# Designing a minibinder against a staphylococcal transcriptional regulator

This site on a transcriptional regulator from Staphylococcus mixes several kinds of chemistry. It is largely helical and rich in arginine, with glutamates at its edges and alanine, valine and tyrosine among the charges. A binder has to cover the nonpolar surface without stranding charged groups away from water.

Target sequence: MQMLELSRLDRKKLEEYISNFELYKRELRFTEYLIMENHEPDNVEGGQSNMVGRPVEAEVIKKNEDKKYRHLNDVVSGVQRLYDNSDLDTQELIRLRYWECPIGACEWKDIANHFCVSEAVIYRRRAAMLNELAKYIGYV

Starting design, an 88-residue minibinder: SNSASNLTEEEFASAVTTALYYINDQFDKAGVPPEEITLEMVRDLVREFAEKEAKIGNPEQPYWKDMSDEAIQRIAEKVYEKIMRDAQ

Here is the predicted structure of the unmutated complex.
Amino acid sequence: MQMLELSRLDRKKLEEYISNFELYKRELRFTEYLIMENHEPDNVEGGQSNMVGRPVEAEVIKKNEDKKYRHLNDVVSGVQRLYDNSDLDTQELIRLRYWECPIGACEWKDIANHFCVSEAVIYRRRAAMLNELAKYIGYV
Amino acid sequence: SNSASNLTEEEFASAVTTALYYINDQFDKAGVPPEEITLEMVRDLVREFAEKEAKIGNPEQPYWKDMSDEAIQRIAEKVYEKIMRDAQ
């Protein structure tokens, strides 16, 4: 397993992606909607537009050319892939730390207490998780 | 291979990673910018972390218990190096 050399700023950005997963999913769907709205012409001259012929292919091409869409898609799919490929303990860590953050109890020491392990174990799990996310997204 | 200094290369790398995450969190919470961080501060935090881990017990990293001053210094130097490199 090749470990990436992540800087402190990289680690913070990756954690921001996890924390904002639901927000980014909404933004991705909205961006996708806007792309779909703008790909159909209002008026056709000489009937050359074929709205039925290849709308899926045109949609895919427009999505792949949109830099904001590509970035959002990479982040959302990367976080989703991280979660889906993680074991149950890591999935619970992600939910507790980044998505739910229970009242008064989501500091790393609280999470270590929750799993009945030392903080070192949690820091190692965090490091491994962020390295995998970086690989899934293609970060750095 | 394990040297006479208590830690193998793999154990050292794991300790450095673990300590780095802990120490970055401490400096972030305290609002200490990288330019104010000293090796002595990092060494003190590595020692503090080792004492906490020894008290709780860590089967995956049992070496935090009874860690020598030399090992603490080596870990601190590597963590400090990484912090300063990240600050550039």

All structures and binding effects described here are computed, not measured. Each round mutates the template, meaning the best design so far, and is compared with it.

## Round 1: E60W

Binder Glu60 lies in a loop and forms a salt bridge with target Arg124. According to the structural model, E60W decreases binding. The tryptophan packs on target Val121, and the salt bridge is gone. The new nonpolar contact apparently does not offset the costs of this particular substitution, and the template stays.

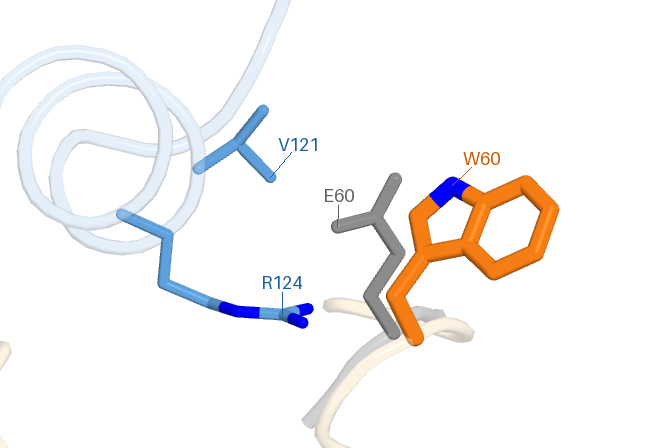
Close-up of E60W with target Val121 and Arg124, showing the old side chain in gray, the new one in orange and target residues in blue. These views use one predicted model apiece and draw its polar contacts as dashes; the text goes by what most predictions agree on, which may be fewer bonds.

## Round 2: N24K

Binder Asn24, in helix 1, packs on target Arg8. Under N24K, the interface is predicted to become much weaker. The variant cannot be placed on the target with confidence. A likely cause is repulsion between the added positive charge and target Arg8 and Arg11.

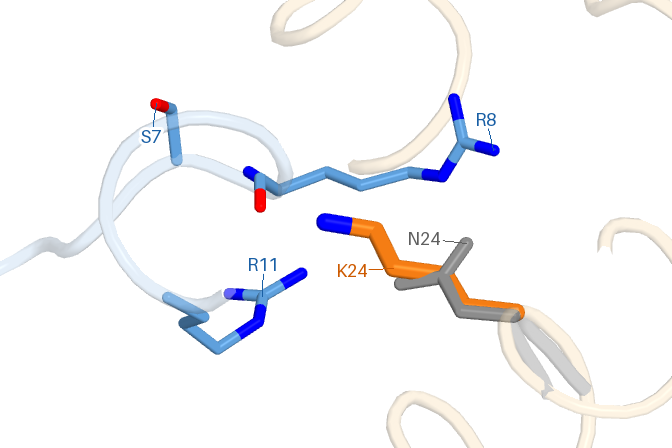
N24K overlaid on the template's pose, with target Ser7, Arg8 and Arg11.

## Round 3: K29Y and R85L

Binder Lys29, in helix 1, only grazes target Glu107, while Arg85, in helix 3, pairs with target Glu5. With K29Y and R85L, predicted binding is essentially unaffected. Tyr29 hydrogen-bonds to Glu107, Leu85 finds no lasting contact, and binder Asp86 loses its salt bridge to target Arg11. Gains and losses may cancel, or each may be small. Neither mutation is kept.

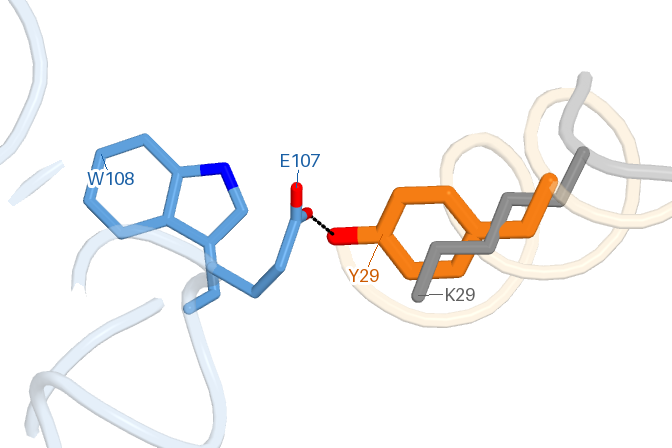
K29Y with target Glu107 and Trp108.

## Round 4: Y21V and Q61Y

Binder Tyr21, in helix 1, packs on target Arg11, Tyr123, Arg126 and Ala127. The binder's loop residue Gln61 rests on target Arg124. Together, Y21V and Q61Y render the binder less potent in the prediction.

Val21 reaches only Tyr123 and Arg126, while Tyr61 spreads across target Ala120, Val121 and Arg124. The salt bridges from binder Glu60 and Asp86 also disappear. Valine may be too short for its site, though the mutations cannot be judged separately.

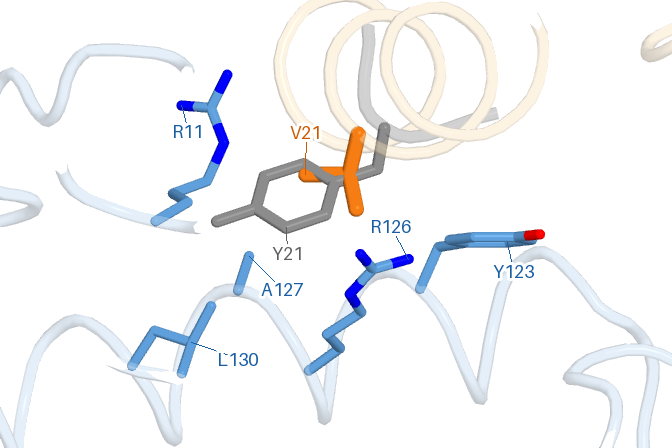
Y21V with target Arg11, Tyr123, Arg126, Ala127 and Leu130.

## Round 5: Y21I and E53L

This round changes the broadly packed Tyr21 along with binder Glu53, in helix 2, which hydrogen-bonds to target Ser118 and the backbone of Glu119 and Ala120. The variant with Y21I and E53L is predicted to perform far worse than the template. No reliable pose emerges. Leucine cannot make those hydrogen bonds, and branched isoleucine may fit the tyrosine's place poorly; either could be responsible.

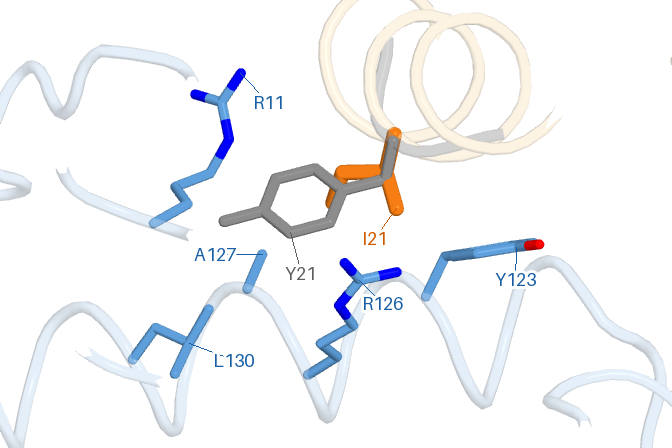
Y21I overlaid on the template's pose, with target Arg11, Tyr123, Arg126 and Ala127.

## Round 6: Y21M and R85Y

Binder Tyr21 bridges target Arg11 and the helix carrying Tyr123, and binder Arg85 pairs with target Glu5. Computed binding places the variant with Y21M and R85Y about level with the template, which stays.

Met21 touches the same residues as the tyrosine, suggesting that a long, flexible nonpolar chain can stand in for the ring. Tyr85 has no stable contact. Binder Phe49 loses its packing on Tyr123, and binder Asp86 its bridge to Arg11, at little apparent net cost.

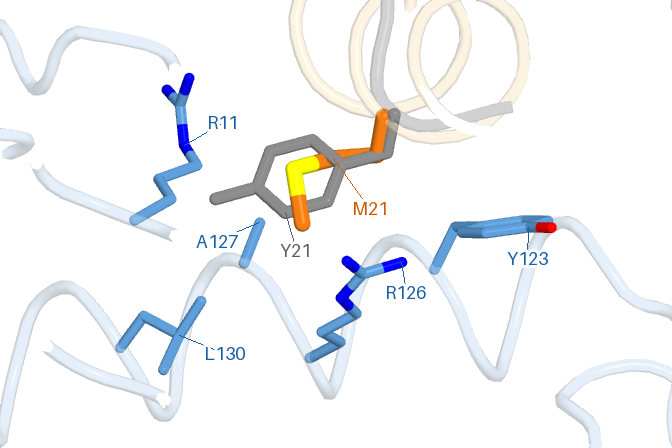
Y21M with target Arg11, Tyr123, Arg126 and Ala127.

## Round 7: Y21Q

Here binder Tyr21, lying against target Tyr123, Ala127 and the flanking arginines, is changed alone. According to the model, Y21Q sharply decreases binding. Its placement on the target becomes uncertain. Glutamine is close to methionine in length, so the likely problem is a polar amide where the target offers nonpolar packing.

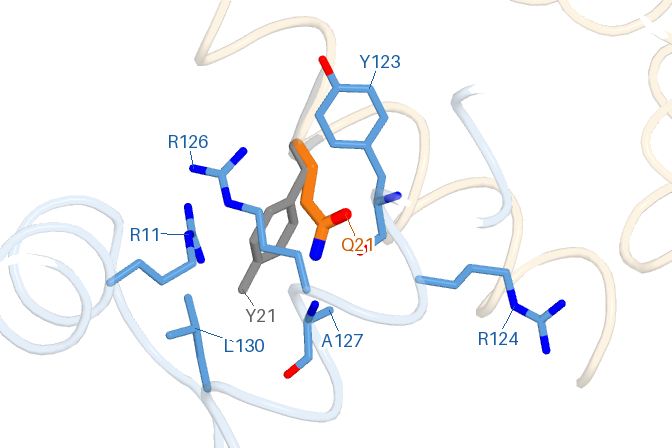
Y21Q overlaid on the template's pose, with target Arg11, Tyr123, Arg126 and Ala127.

## Round 8: E60Y

Binder Glu60 pairs with target Arg124 from the loop. Under E60Y, the modelled interface becomes neither clearly stronger nor weaker, and the template stays. Like tryptophan, tyrosine gives up that salt bridge and packs on target Val121; the bridge from binder Asp86 to target Arg11 also goes. The Glu60 pairing thus seems replaceable, though the contacts do not explain why tyrosine fares better than tryptophan.

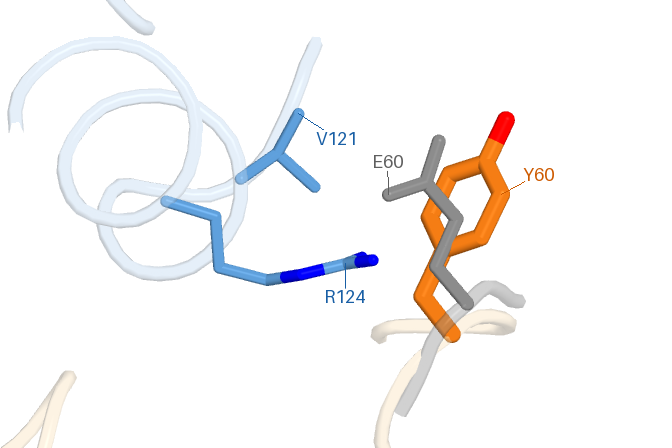
E60Y with target Val121 and Arg124.

## Round 9: K52Y

Binder Lys52, in helix 2, forms a salt bridge with target Glu119. With K52Y, predicted binding suffers. The tyrosine still packs on Glu119, but a neutral ring is probably a poorer partner for a carboxylate than a positive charge.

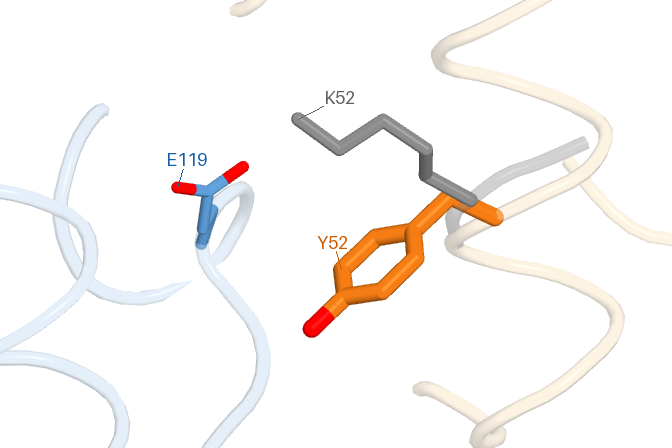
K52Y with target Glu119.

## Round 10: E60F

Binder Glu60, the partner of target Arg124, now becomes phenylalanine. E60F is predicted to render the binder far less potent. The model finds no dependable pose. Phenylalanine differs from the tolerated tyrosine only by a hydroxyl, so this loop position may need some polarity, an inference that also fits the intermediate result for tryptophan with its ring NH.

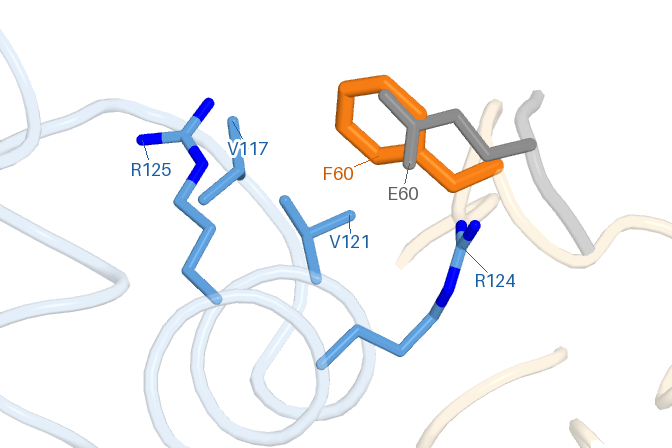
E60F overlaid on the template's pose, with target Val121, Arg124 and Arg125.

## Round 11: D25S and D86Q

Binder Asp25, in helix 1, hydrogen-bonds to target Tyr123 and pairs with Arg126. Binder Asp86, in helix 3, packs on target Ser7 and Arg8, hydrogen-bonds to the Arg8 backbone and pairs with Arg11. In the prediction, the variant with D25S and D86Q performs far worse than the template. It has no convincing bound arrangement. Removing both carboxylates probably spoils the match to an arginine-rich surface, but their shares are unknown.

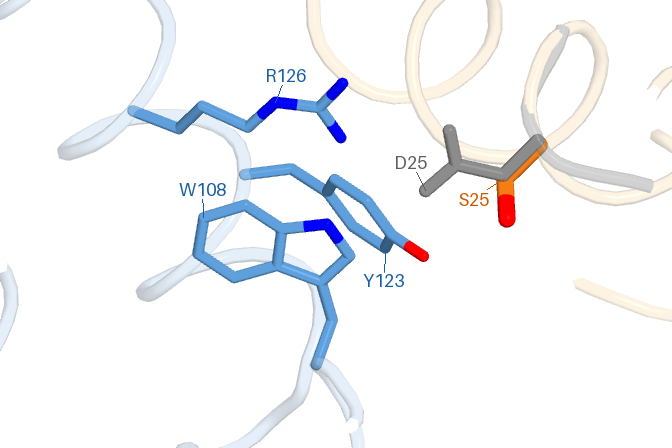
D25S overlaid on the template's pose, with target Trp108, Tyr123 and Arg126.

## Round 12: Y21E and K29R

Binder Tyr21 packs between target Arg11 and Arg126, and binder Lys29 scarcely reaches target Glu107. Computed binding places the variant with Y21E and K29R far below the template. Its pose is unresolved. Given the glutamine result, Glu21 is the likelier cause: nearby arginines may not repay the cost of burying a charge. K29R is not tested alone.

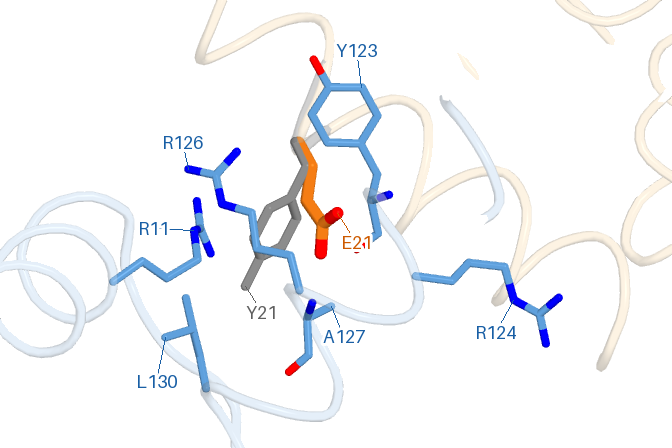
Y21E overlaid on the template's pose, with target Arg11, Tyr123, Arg126 and Ala127.

## Round 13: F49Y

Binder Phe49, in helix 2, packs on target Ala120 and Tyr123. According to the model, F49Y greatly decreases binding. No trustworthy pose remains. The only addition is a hydroxyl, which may crowd the interface or be buried without a hydrogen-bond partner.

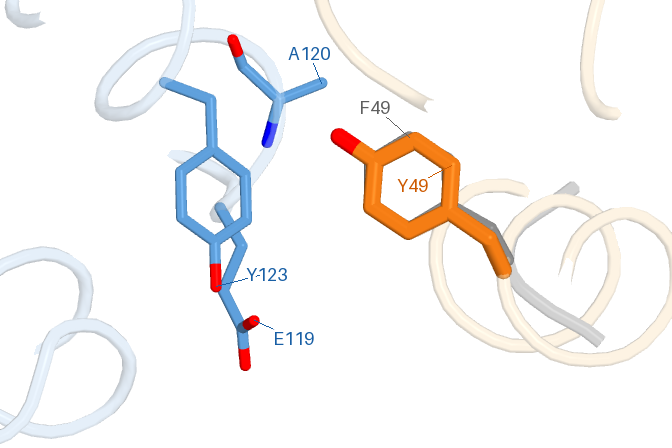
F49Y with target Glu119, Ala120 and Tyr123.

## Round 14: N24Q and K52R

Binder Asn24 rests on target Arg8, and binder Lys52 pairs with target Glu119. Under N24Q and K52R, the interface is predicted to become stronger, and this variant becomes the template.

Gln24 still packs on Arg8, and Arg52 keeps the salt bridge. Binder Phe49 loses contact with target Tyr123, and binder Asn58 its hydrogen bond to target Ser118. Longer side chains of similar chemistry may reach their partners more comfortably, but the contacts do not explain the gain, and neither mutation can take the credit alone.

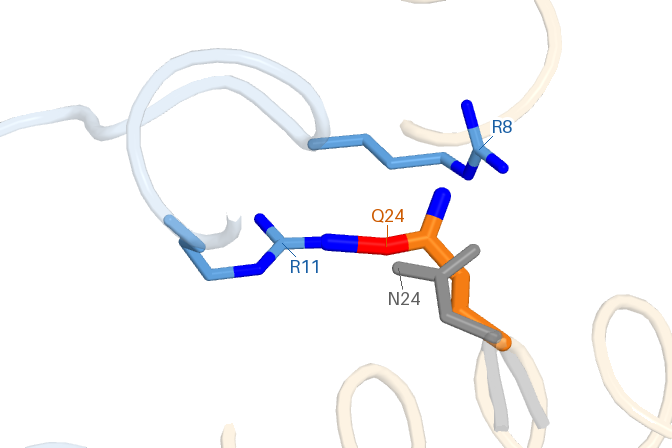
N24Q with target Arg8 and Arg11.

## Round 15: D25E and E60L

In the new template, binder Asp25 engages target Tyr123 and Arg126, while binder Glu60 packs on target Val121 and pairs with Arg124. With D25E and E60L, predicted binding suffers badly. The complex cannot be modelled confidently. Leucine, like phenylalanine, leaves position 60 wholly nonpolar, and the longer acid at 25 may overshoot its partners. Either change could account for the loss.

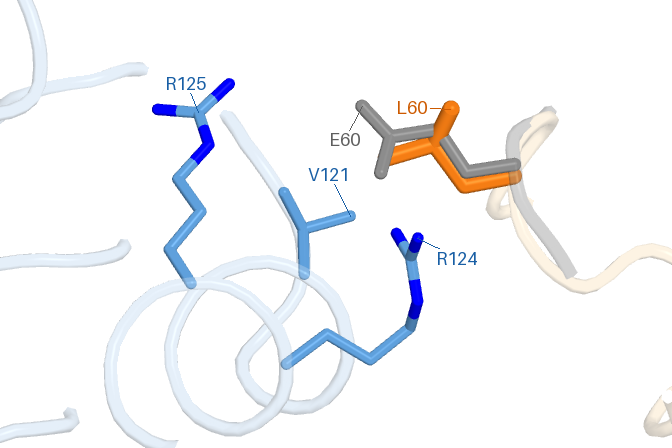
E60L overlaid on the template's pose, with target Val121, Arg124 and Arg125.

## Round 16: D86A

In this template, binder Asp86 packs on target Ser7 and Arg8 and hydrogen-bonds to the Arg8 backbone. D86A renders the binder far less potent in the prediction. The pose becomes unreliable. Since the Arg11 salt bridge is already absent, and earlier variants lose it with little net effect, the backbone hydrogen bond and local negative charge are probably what matter.

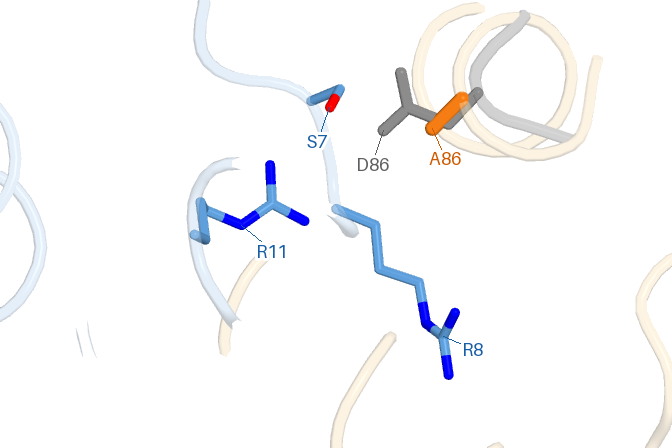
D86A overlaid on the template's pose, with target Ser7, Arg8 and Arg11.

## Round 17: R52I

Binder Arg52 forms the salt bridge with target Glu119. The R52I variant is predicted to perform far worse than the template, and yields no credible pose. Isoleucine offers the carboxylate neither a charge nor a hydrogen-bond donor. Together with the tyrosine result, this suggests that the position needs a cation.

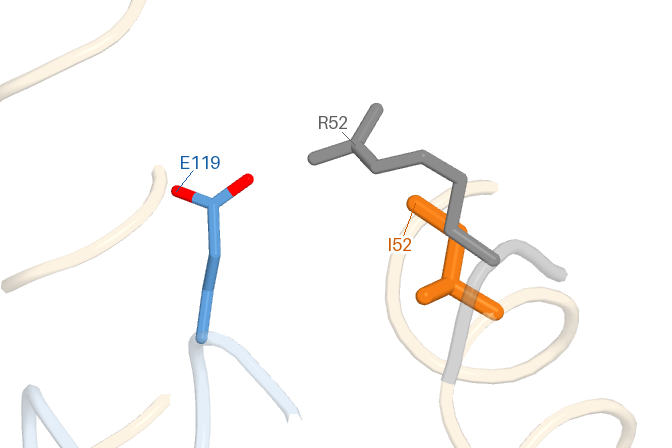
R52I with target Glu119.

## Round 18: S14D

Binder Ser14, in helix 1, sits just at the edge of contact with target Arg124. Computed binding places S14D above the template, and the mutation is carried forward. Asp14 packs on Arg124 and forms a salt bridge with it. The gain likely comes from adding a complementary charge where there is little existing contact to sacrifice.

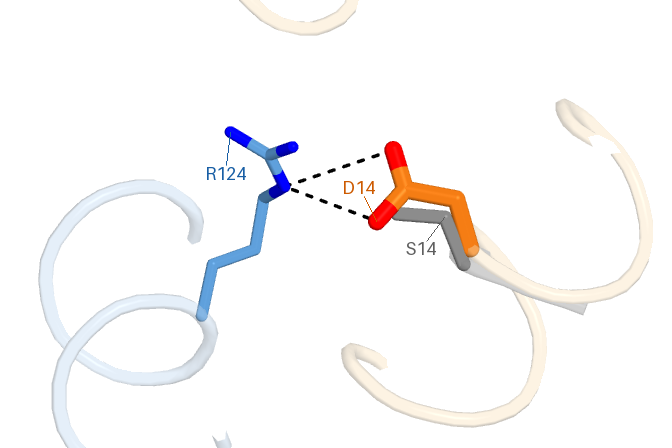
S14D with target Arg124.

## Round 19: T18A and Q61L

Binder Thr18, in helix 1, packs on target Ala120 and Arg124, and binder Gln61 also rests on Arg124. According to the model, T18A and Q61L leave binding about the same, and the template stays.

Ala18 retains only Ala120, while Leu61 covers Ala120, Val121 and Arg124. Binder Phe49 gains packing on target Glu119 and Tyr123, and binder Trp64 on Ala120. However, binder Asp25 loses its hydrogen bond to Tyr123, and binder Glu60 its salt bridge. The added packing may simply balance the lost polar contacts.

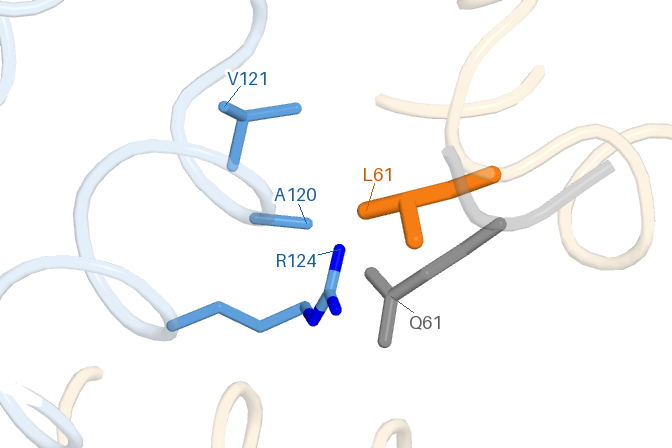
Q61L with target Ala120, Val121 and Arg124.

## The resulting design

The best design is that of round 18, carrying S14D, N24Q and K52R. It is predicted to bind far better than the starting design, and its interface is modelled with confidence.

Final sequence: SNSASNLTEEEFADAVTTALYYIQDQFDKAGVPPEEITLEMVRDLVREFAEREAKIGNPEQPYWKDMSDEAIQRIAEKVYEKIMRDAQ

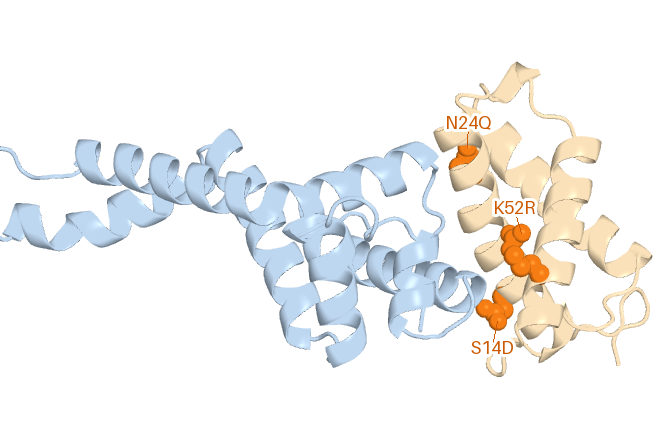
The final complex, with the target in pale blue, the binder in pale orange and side chains that differ from the start as orange spheres.

## What this target wants from a binder

The predictions favor a nonpolar center around target Ala120, Tyr123 and Ala127. Binder position 21 suits a large, largely nonpolar side chain: tyrosine, or possibly methionine. Position 49 suits phenylalanine over tyrosine.

Around that center, they favor matched charges: aspartate at binder position 14 for target Arg124, aspartate at 86 by the backbone of target Arg8, and a cation at 52 for target Glu119. Position 24 suits a neutral amide, with Gln24 and Arg52 supported as a pair. Binder Asp25 and Glu53 supply hydrogen bonds that look worth preserving, although neither is tested alone. Positions 18, 29, 61 and 85 appear more forgiving, on evidence from paired mutations.

The predictions argue against lysine at binder position 24, glutamine or an acid at 21, neutral residues at 52, and tryptophan or wholly nonpolar residues at 60. Extra hydrophobic contact at the edges brings no predicted gain in these variants, whereas the improvements keep the existing chemistry or add a complementary charge.